Scientist: The site on NifB, a bacterial FeMo cofactor biosynthesis protein, mixes prolines and other nonpolar residues with lysines, an arginine and a strand's backbone. How does a nanobody cover the greasy parts while satisfying the polar ones?

The target sequence is: MKVAFATQDLRRVDAHFGWAKNIAIYDVAPSGHVFLKAVEFEGDLKEDGDDDKLAPKIEAIKDCAILYVAAIGGAGAARVVANNIHPIKVNKPENILALLEKLERVLKGTPPPWLRKALAKDQRRTFEFDE

The starting nanobody, numbered sequentially, is: QVQLQESGGGLVQAGGSLRLSCAASGTIDSRSDMGWYRQAPGKEREFVAAIDSGGSPDYADSVKGRFTISRDNAKNTVYLQMNSLKPEDTAVYYCAVDRPGAFDIDELAYWGQGTQVTVSS

Computed backbone of the complex, before any changes:
């Protein structure tokens, strides 16, 4: 399954979703993880609030199951959830690799119903049925 | 906050039936999936069945055709009808309800305290 991290430095979840310079995306399974890509955004540096600055970020993560953030606004969280993405807010800057290890342990155990469904969906080629 | 209470467990002869219920107290997100898990002594907890908010069920291979999951969204309750019970079904059965918008990976679901099901030969 794909997991997204809002990050400034590509090492830690330290960014508000709306102002993140980067979103790092990993593929995660019970067996381990693989870095897929980092998507860069200029929104933090040039945002004046007149355009929908969340739309490019939502598009970048639309096939992810989880989004780790340091912060997220109510409207942003609602849009993320509407795309079947589970936002997780960290209480302090957390190392991405440490969060991946934690997630791998959950996946090896008995993941809850939603997470189990997200893992099963990723194992099938069903992009024509994602809606 | 949500608390889950399972009921309907007990002792039954092989080939018999039981119906488990799990009632959630408090407000559940309308998108939450609900499910049943079980743990036999000395074994890891395993998946039994889940049902999404639209009523679409999913089953472990070991229970397909014998168990039926259902939910009543008005009562925030999930049920497990267990037919043709086998001694291998003996376990503590746990209810789980997804927690969308959790703040930690360890908080992705609410879990019940469990109900004992014992199937005698």
């Amino acid at each position: 399954m794909k997991v997204a991290f809002a990050t400034q430095d590509l090492r830690r979840v330290d960014a508000h979703f709306g102002w993140a310079k980067n979103i790092a995306i990993y593929d995660v399974a019970p067996s381990g993880h693989v870095f897929l890509k980092a998507v860069e955004f200029e929104g933090d540096l040039k945002e004046d609030g007149d355009d929908d600055k969340l739309a490019p970020k939502i598009e970048a993560i639309k096939d992810c199951a989880i989004l780790y953030v340091a912060a997220i606004g109510g409207a942003g969280a609602a849009r993320v959830v509407a795309n079947n993405i589970h936002p997780i807010k960290v209480n302090k800057p957390e190392n991405i690799l440490a969060l991946l290890e934690k997630l791998e342990r959950v996946l090896k155990g008995t993941p809850p119903p939603w997470l189990r469904k997200a893992l099963a969906k990723d194992q099938r080629r069903t992009f024509e049925f994602d809606e | 906050q949500v608390q889950l209470q399972e009921s309907g467990g007990g002792l039954v002869q092989a080939g018999g039936s039981l119906r488990l219920s799990c009632a959630a107290s408090g407000t559940i997100d309308s998108r939450s999936d609900m499910g049943w898990y079980r743990q036999a002594p000395g074994k890891e907890r395993e998946f039994v069945a889940a049902i999404d908010s639209g009523g679409s069920p999913d089953y472990a291979d070991s229970v397909k055709g014998r168990f039926t999951i259902s939910r009543d969204n008005a009562k925030n309750t999930v049920y497990l009808q267990m037919n043709s019970l086998k001694p291998e079904d003996t376990a503590v059965y746990y209810c789980a309800v997804d927690r969308p918008g959790a703040f930690d990976i360890d908080e992705l679901a609410y879990w019940g305290q469990g109900t004992q099901v014992t199937v005698s030969s």

Colleague: Its CDR3 loop lies against target His86, Lys89 and a helix, framework residues meet the stretch around Pro113, and aspartates pair with Arg116 and Lys117. All structures and changes in binding here are predictions, not measurements.

Scientist: What does Ala102Ser/Phe103Met do in CDR3?

Colleague: The modelled interaction gets much stronger, so this becomes the baseline. Ser102 makes a backbone hydrogen bond to target His86. Phe103 packed only on Lys89, whereas Met103 also reaches Ile72, Pro87 and Ile88 and bonds backbone to backbone with Lys89. Flexible methionine may let the loop settle against the strand, though the two changes aren't separated.

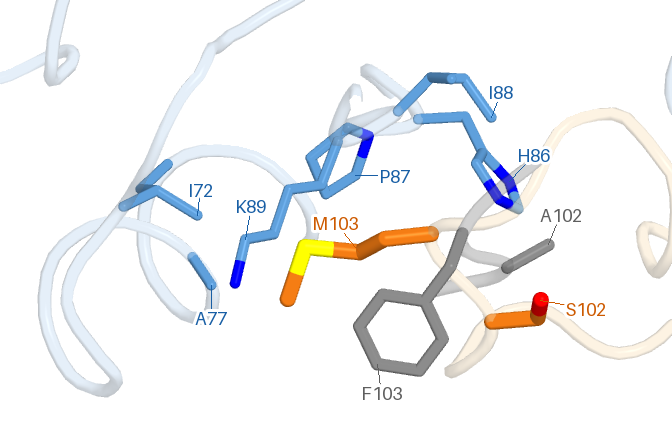
Ala102Ser/Phe103Met beside Ile72 and His86 to Lys89, with old side chains gray, new ones orange and target residues blue. The close-ups each come from a single predicted structure, whose polar contacts are dashed; the text goes by what most predictions agree on, which may be fewer bonds.

Scientist: And Leu108Tyr, further along that loop?

Colleague: Predicted affinity is far lower. Leu108 packs among target His86, Pro112 and Trp114, and the variant has no reliable placement. Tyrosine's ring is probably too bulky there.

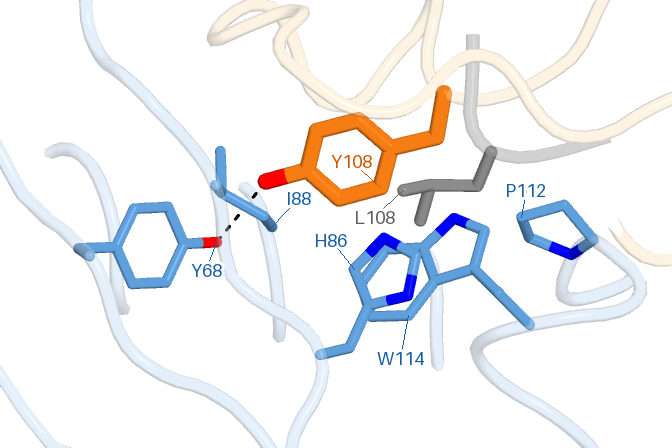
Leu108Tyr near target His86, Pro112 and Trp114.

Scientist: What about Asp33Ser/Met34Leu in CDR1?

Colleague: It is predicted to impair binding. Ser33 still packs on target Pro113 but lacks aspartate's salt bridge to Lys117, while either residue at 34 only grazes Pro113. The lost bridge may contribute, but so may the leucine.

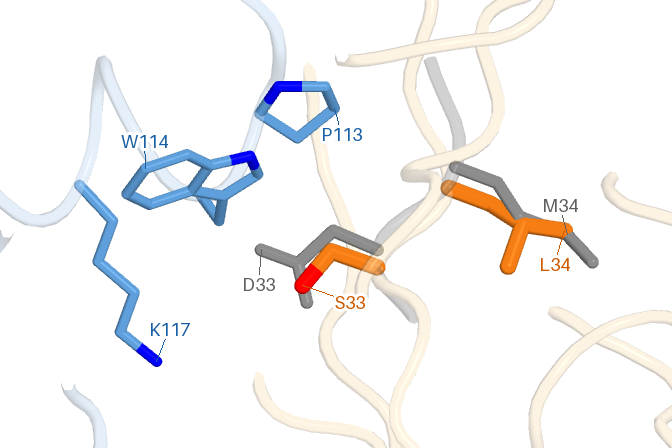
Asp33Ser/Met34Leu near target Pro113 and Lys117.

Scientist: Asp33Thr/Arg99Thr?

Colleague: That variant is much less likely to bind, by the model. It removes the charge facing target Lys117 and a CDR3 arginine that brushes His86. With no dependable structure, the cause stays open.

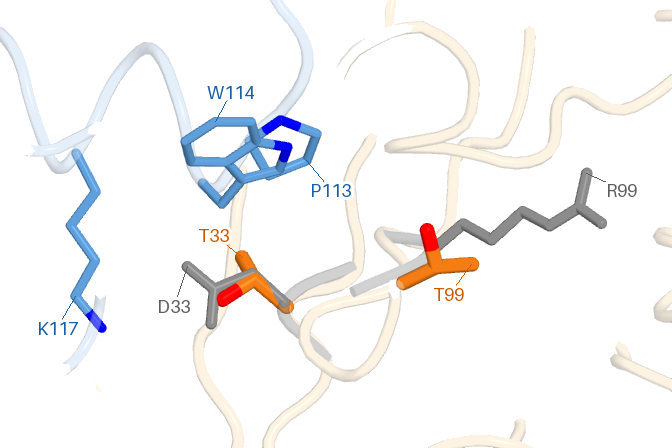
Asp33Thr/Arg99Thr laid onto the baseline pose, with target Pro113, Trp114 and Lys117.

Scientist: How does Asp33Glu/Asp104Glu/Asp106Ile fare?

Colleague: It is predicted to destabilize the complex severely, and its position on the target is uncertain. Both glutamates keep their charge but are longer, and Asp104 had little contact anyway. Isoleucine cannot replace Asp106's salt bridge to target Lys102, which is one possible cause.

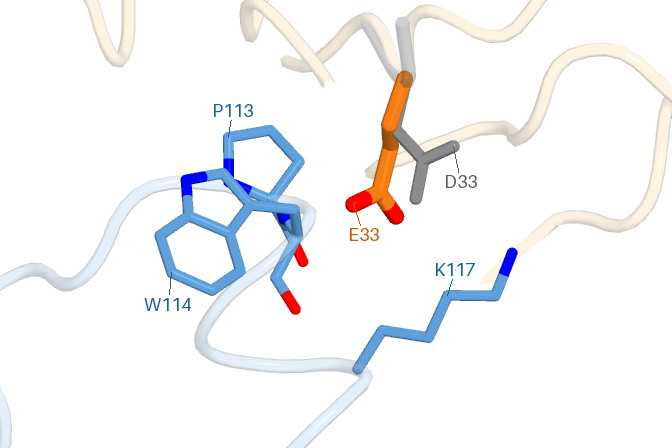
Asp33Glu from this variant, laid onto the baseline pose near target Pro113 and Lys117.

Scientist: And Asp33Gly alone?

Colleague: Predicted affinity is higher, and the change joins the baseline. The bridge to target Lys117 goes, so it was dispensable. Gly33 hardly meets Pro113, and the binder's Ala50 now packs on that proline, while Tyr37 loses it and Leu108 loses Pro112. Removing the side chain may let the surfaces seat more comfortably.

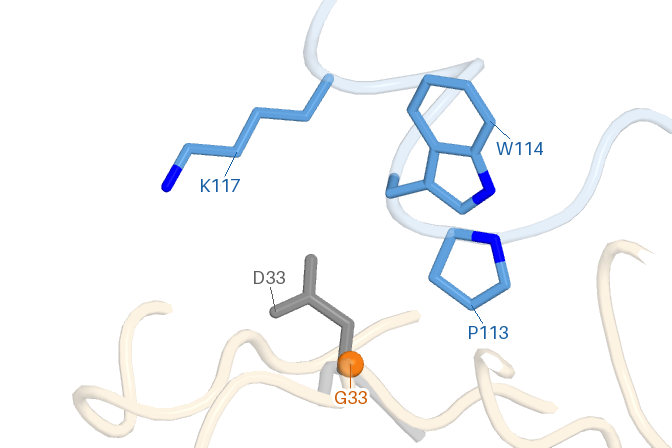
Asp33Gly near target Pro113, Trp114 and Lys117.

Scientist: What happens with Arg31Gly/Asp98Tyr/Asp106Asn?

Colleague: The modelled interaction gets far weaker, with no trustworthy pose. Arg31 only skimmed target Val81, but Asp98 packed on Pro113 and Trp114 and hydrogen-bonded to the latter's backbone. Tyrosine may not fit that role, and Asn106 lacks the charge for Lys102. Their shares can't be separated.

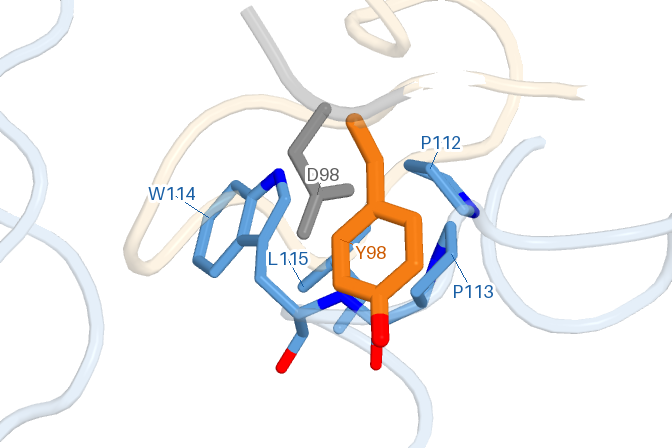
Asp98Tyr from this variant, laid onto the baseline pose near target Pro113 and Trp114.

Scientist: Asp58Glu/Pro100Leu/Gly101Arg?

Colleague: This is predicted to stabilize the complex, and all three are carried forward. Glu58 in CDR2 preserves the salt bridge to target Arg116. Pro100 scarcely reached His86, whereas Leu100 packs on Trp114; position 101 has no steady contact before or after. Leucine covering an aromatic ring is a plausible gain, though it isn't isolated.

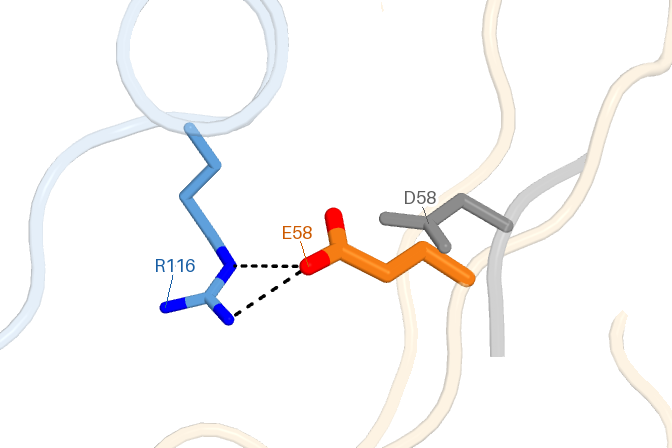
Asp58Glu from this variant, beside target Arg116.

Scientist: What of three aromatics, Arg31Phe/Asp52Trp/Leu108Phe?

Colleague: Predicted affinity drops sharply, and no clear binding arrangement emerges. In this baseline Arg31 hydrogen-bonds to target Val81's backbone and Asp52 pairs with Lys117; the rings can replace neither interaction. Phe108 may also crowd His86 and Trp114, as suspected for tyrosine.

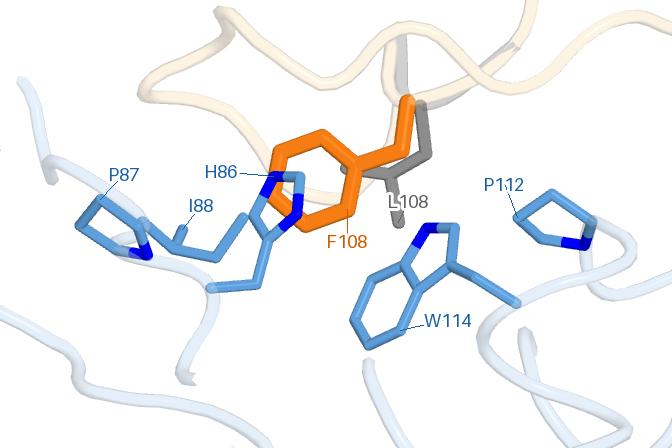
Leu108Phe from this variant, laid onto the baseline pose near target His86, Pro112 and Trp114.

Scientist: Gly35Leu/Ile105His?

Colleague: It is predicted to impair binding greatly. Leu35 packs on target Pro112 and Pro113, where glycine made little contact, and His105 keeps Ile88 while adding Lys102. But the binder's Arg45 loses its hydrogen bond to Thr110, Ala50 leaves Pro113 and Met103 leaves Lys89. The new contacts seem to come at the expense of established ones.

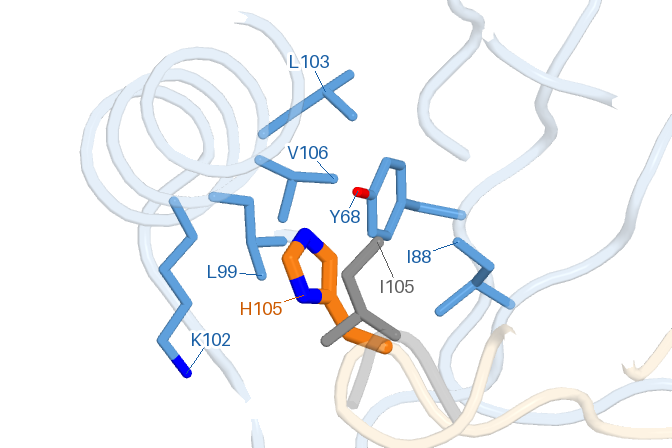
Ile105His from this variant, near target Ile88, Lys102 and Val106.

Scientist: And Ile105Asp/Asp106Gln?

Colleague: The modelled interaction becomes much weaker, and the binder shifts. Asp105 gives up isoleucine's packing on target Ile88 and only brushes Lys102, while Gln106 loses the salt bridge. Ser102's bond to His86 and some of Met103's packing go too. Moving the acid by one position apparently doesn't preserve its function.

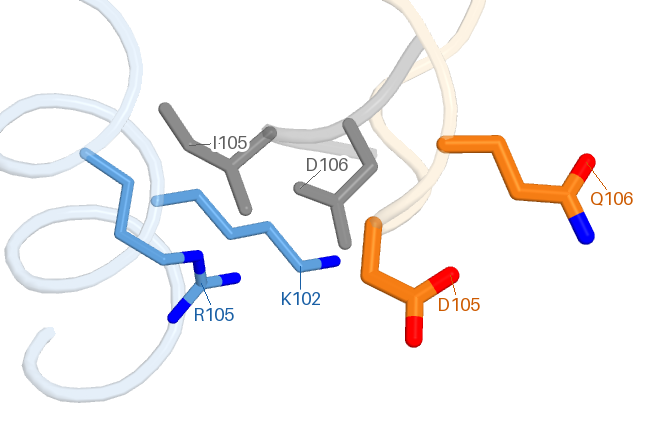
Ile105Asp/Asp106Gln near target Lys102 and Arg105, with the old binder laid onto the new pose.

Scientist: How about Gly33Ser/Arg99Glu?

Colleague: It is less likely to bind, by the model. Ser33 packs on target Pro113 and Ala50 loses that contact, perhaps displaced. Glu99 stays as marginal to His86 as arginine was, so the contacts don't reveal what the charge reversal does.

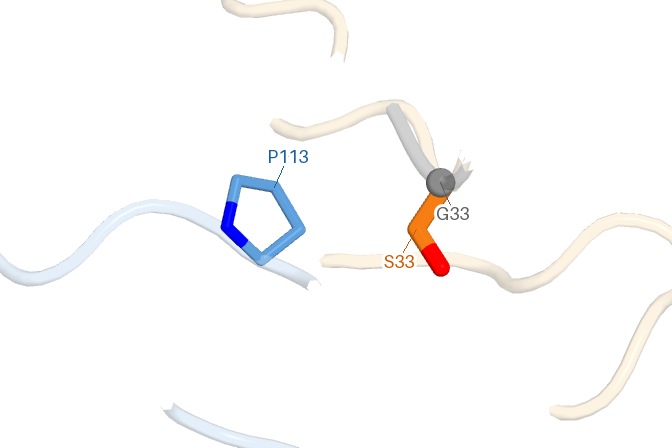
Gly33Ser from this variant, beside target Pro113.

Scientist: Arg99Gln/Ser102Arg/Ala109Ser?

Colleague: This is predicted to destabilize the complex substantially, leaving the pose unresolved. Arg99 and Ala109 were only lightly engaged, with target His86 and Pro112 respectively. A long arginine at 102 might disturb the backbone bond to His86, but that is conjecture.

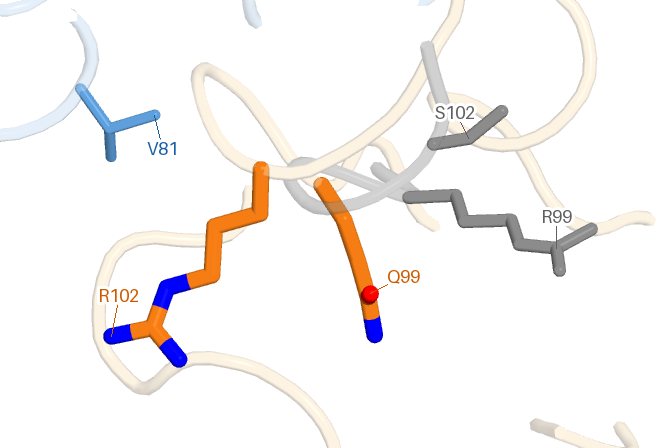
Ser102Arg and Arg99Gln laid onto the baseline pose, with target Val81.

Scientist: What comes of Gly35Leu/Asp104Asn/Asp106Pro?

Colleague: Predicted affinity is much lower, without a credible pose. Asp104 only grazed target Ile88, but Leu35 again adds bulk by Pro113, and Pro106 removes the partner for Lys102 while constraining the loop. Any of these could contribute.

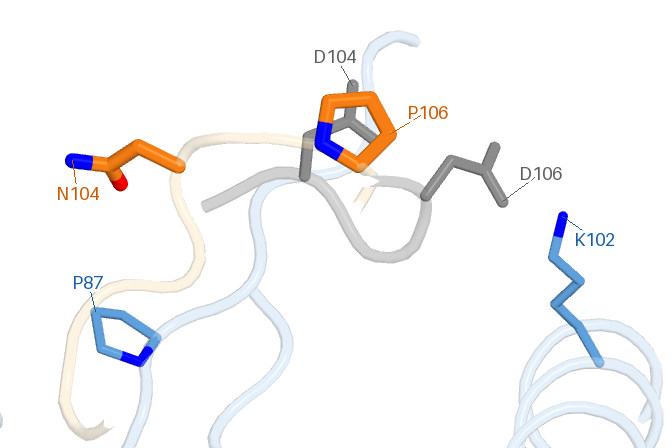
Asp106Pro and Asp104Asn laid onto the baseline pose, with target Pro87 and Lys102.

Scientist: And Ser102Pro/Asp106Asn?

Colleague: The modelled interaction weakens greatly. Pro102 packs on target Ile88 but loses the bond to His86, possibly because proline has no backbone NH. Neutral Asn106 makes no lasting contact. Leu100 also leaves Trp114, and Met103 leaves Ile72 and Pro87, suggesting the whole loop is disturbed.

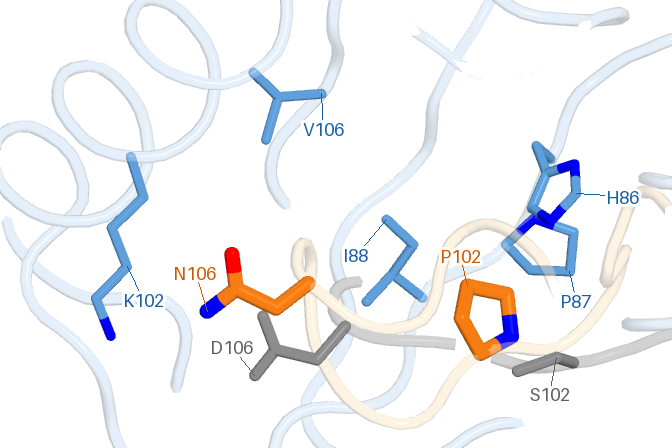
Ser102Pro/Asp106Asn near target His86, Ile88 and Lys102.

Scientist: Gly33Ser/Gly35Glu?

Colleague: Predicted affinity is about the same, so the baseline stays. Where the glycines skimmed target Pro113, Ser33 hydrogen-bonds to Lys117, and Glu35 packs on Pro113 and pairs with Arg116. However, Tyr37 loses its bond to Pro111's backbone and Ala50 loses Pro113. Gains and losses appear to cancel, so side chains can be tolerated here, perhaps when they find polar partners.

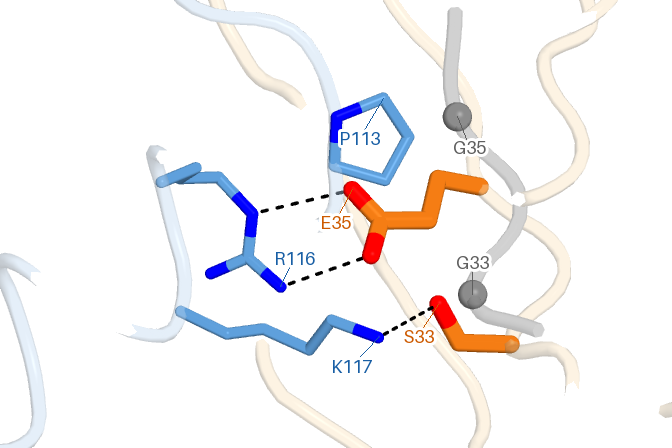
Gly33Ser/Gly35Glu near target Pro113, Arg116 and Lys117.

Scientist: What about Gly33Ala/Leu100Ile?

Colleague: It is predicted to impair binding severely. Ala33 packs on target Pro113, but Ile100 loses Trp114 and merely brushes His86, and Arg45's hydrogen bond to Thr110 disappears. Isoleucine branches nearer the backbone than leucine, which may spoil the fit, though alanine could share responsibility.

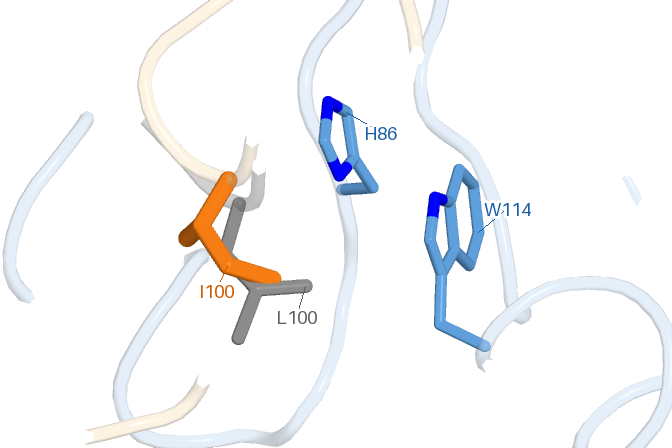
Leu100Ile from this variant, near target His86 and Trp114.

Scientist: Which design comes out best overall?

Colleague: The one with Asp33Gly/Asp58Glu/Pro100Leu/Gly101Arg/Ala102Ser/Phe103Met. Its predicted affinity is far higher than the starting nanobody's, and its interface is modelled with confidence.

Its sequence is: QVQLQESGGGLVQAGGSLRLSCAASGTIDSRSGMGWYRQAPGKEREFVAAIDSGGSPEYADSVKGRFTISRDNAKNTVYLQMNSLKPEDTAVYYCAVDRLRSMDIDELAYWGQGTQVTVSS

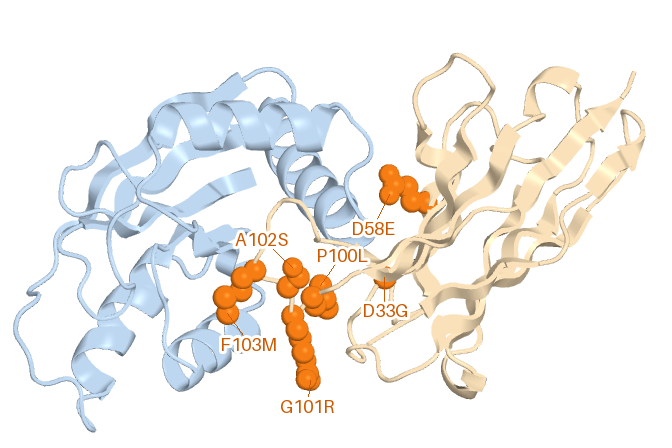
The final complex, with the target pale blue, the binder pale orange and side chains that differ from the start as orange spheres.

Scientist: So what does this target want from a binder?

Colleague: The predictions favor a CDR3 with small Ser102 and flexible Met103 making backbone bonds to the target's His86 to Lys89 strand. They favor aliphatic side chains on its nonpolar surface: Leu100 on Trp114, Ile105 on Ile88, and Leu108 between His86 and Trp114. Acids at binder positions 52, 58 and 106 meet target Lys117, Arg116 and Lys102, while Asp98 bonds to Trp114's backbone. Framework Tyr37, Arg45 and Phe47 hold the stretch from Thr110 to Arg116, and glycine suits position 33, beside Pro113.

They disfavor an aromatic ring at 108 and, less certainly because the changes came in groups, leucine at 35, proline or arginine at 102, polar residues at 105 and loss of the acid at 106. Avoid gaining a new contact at the cost of the backbone bonds and packing already in place.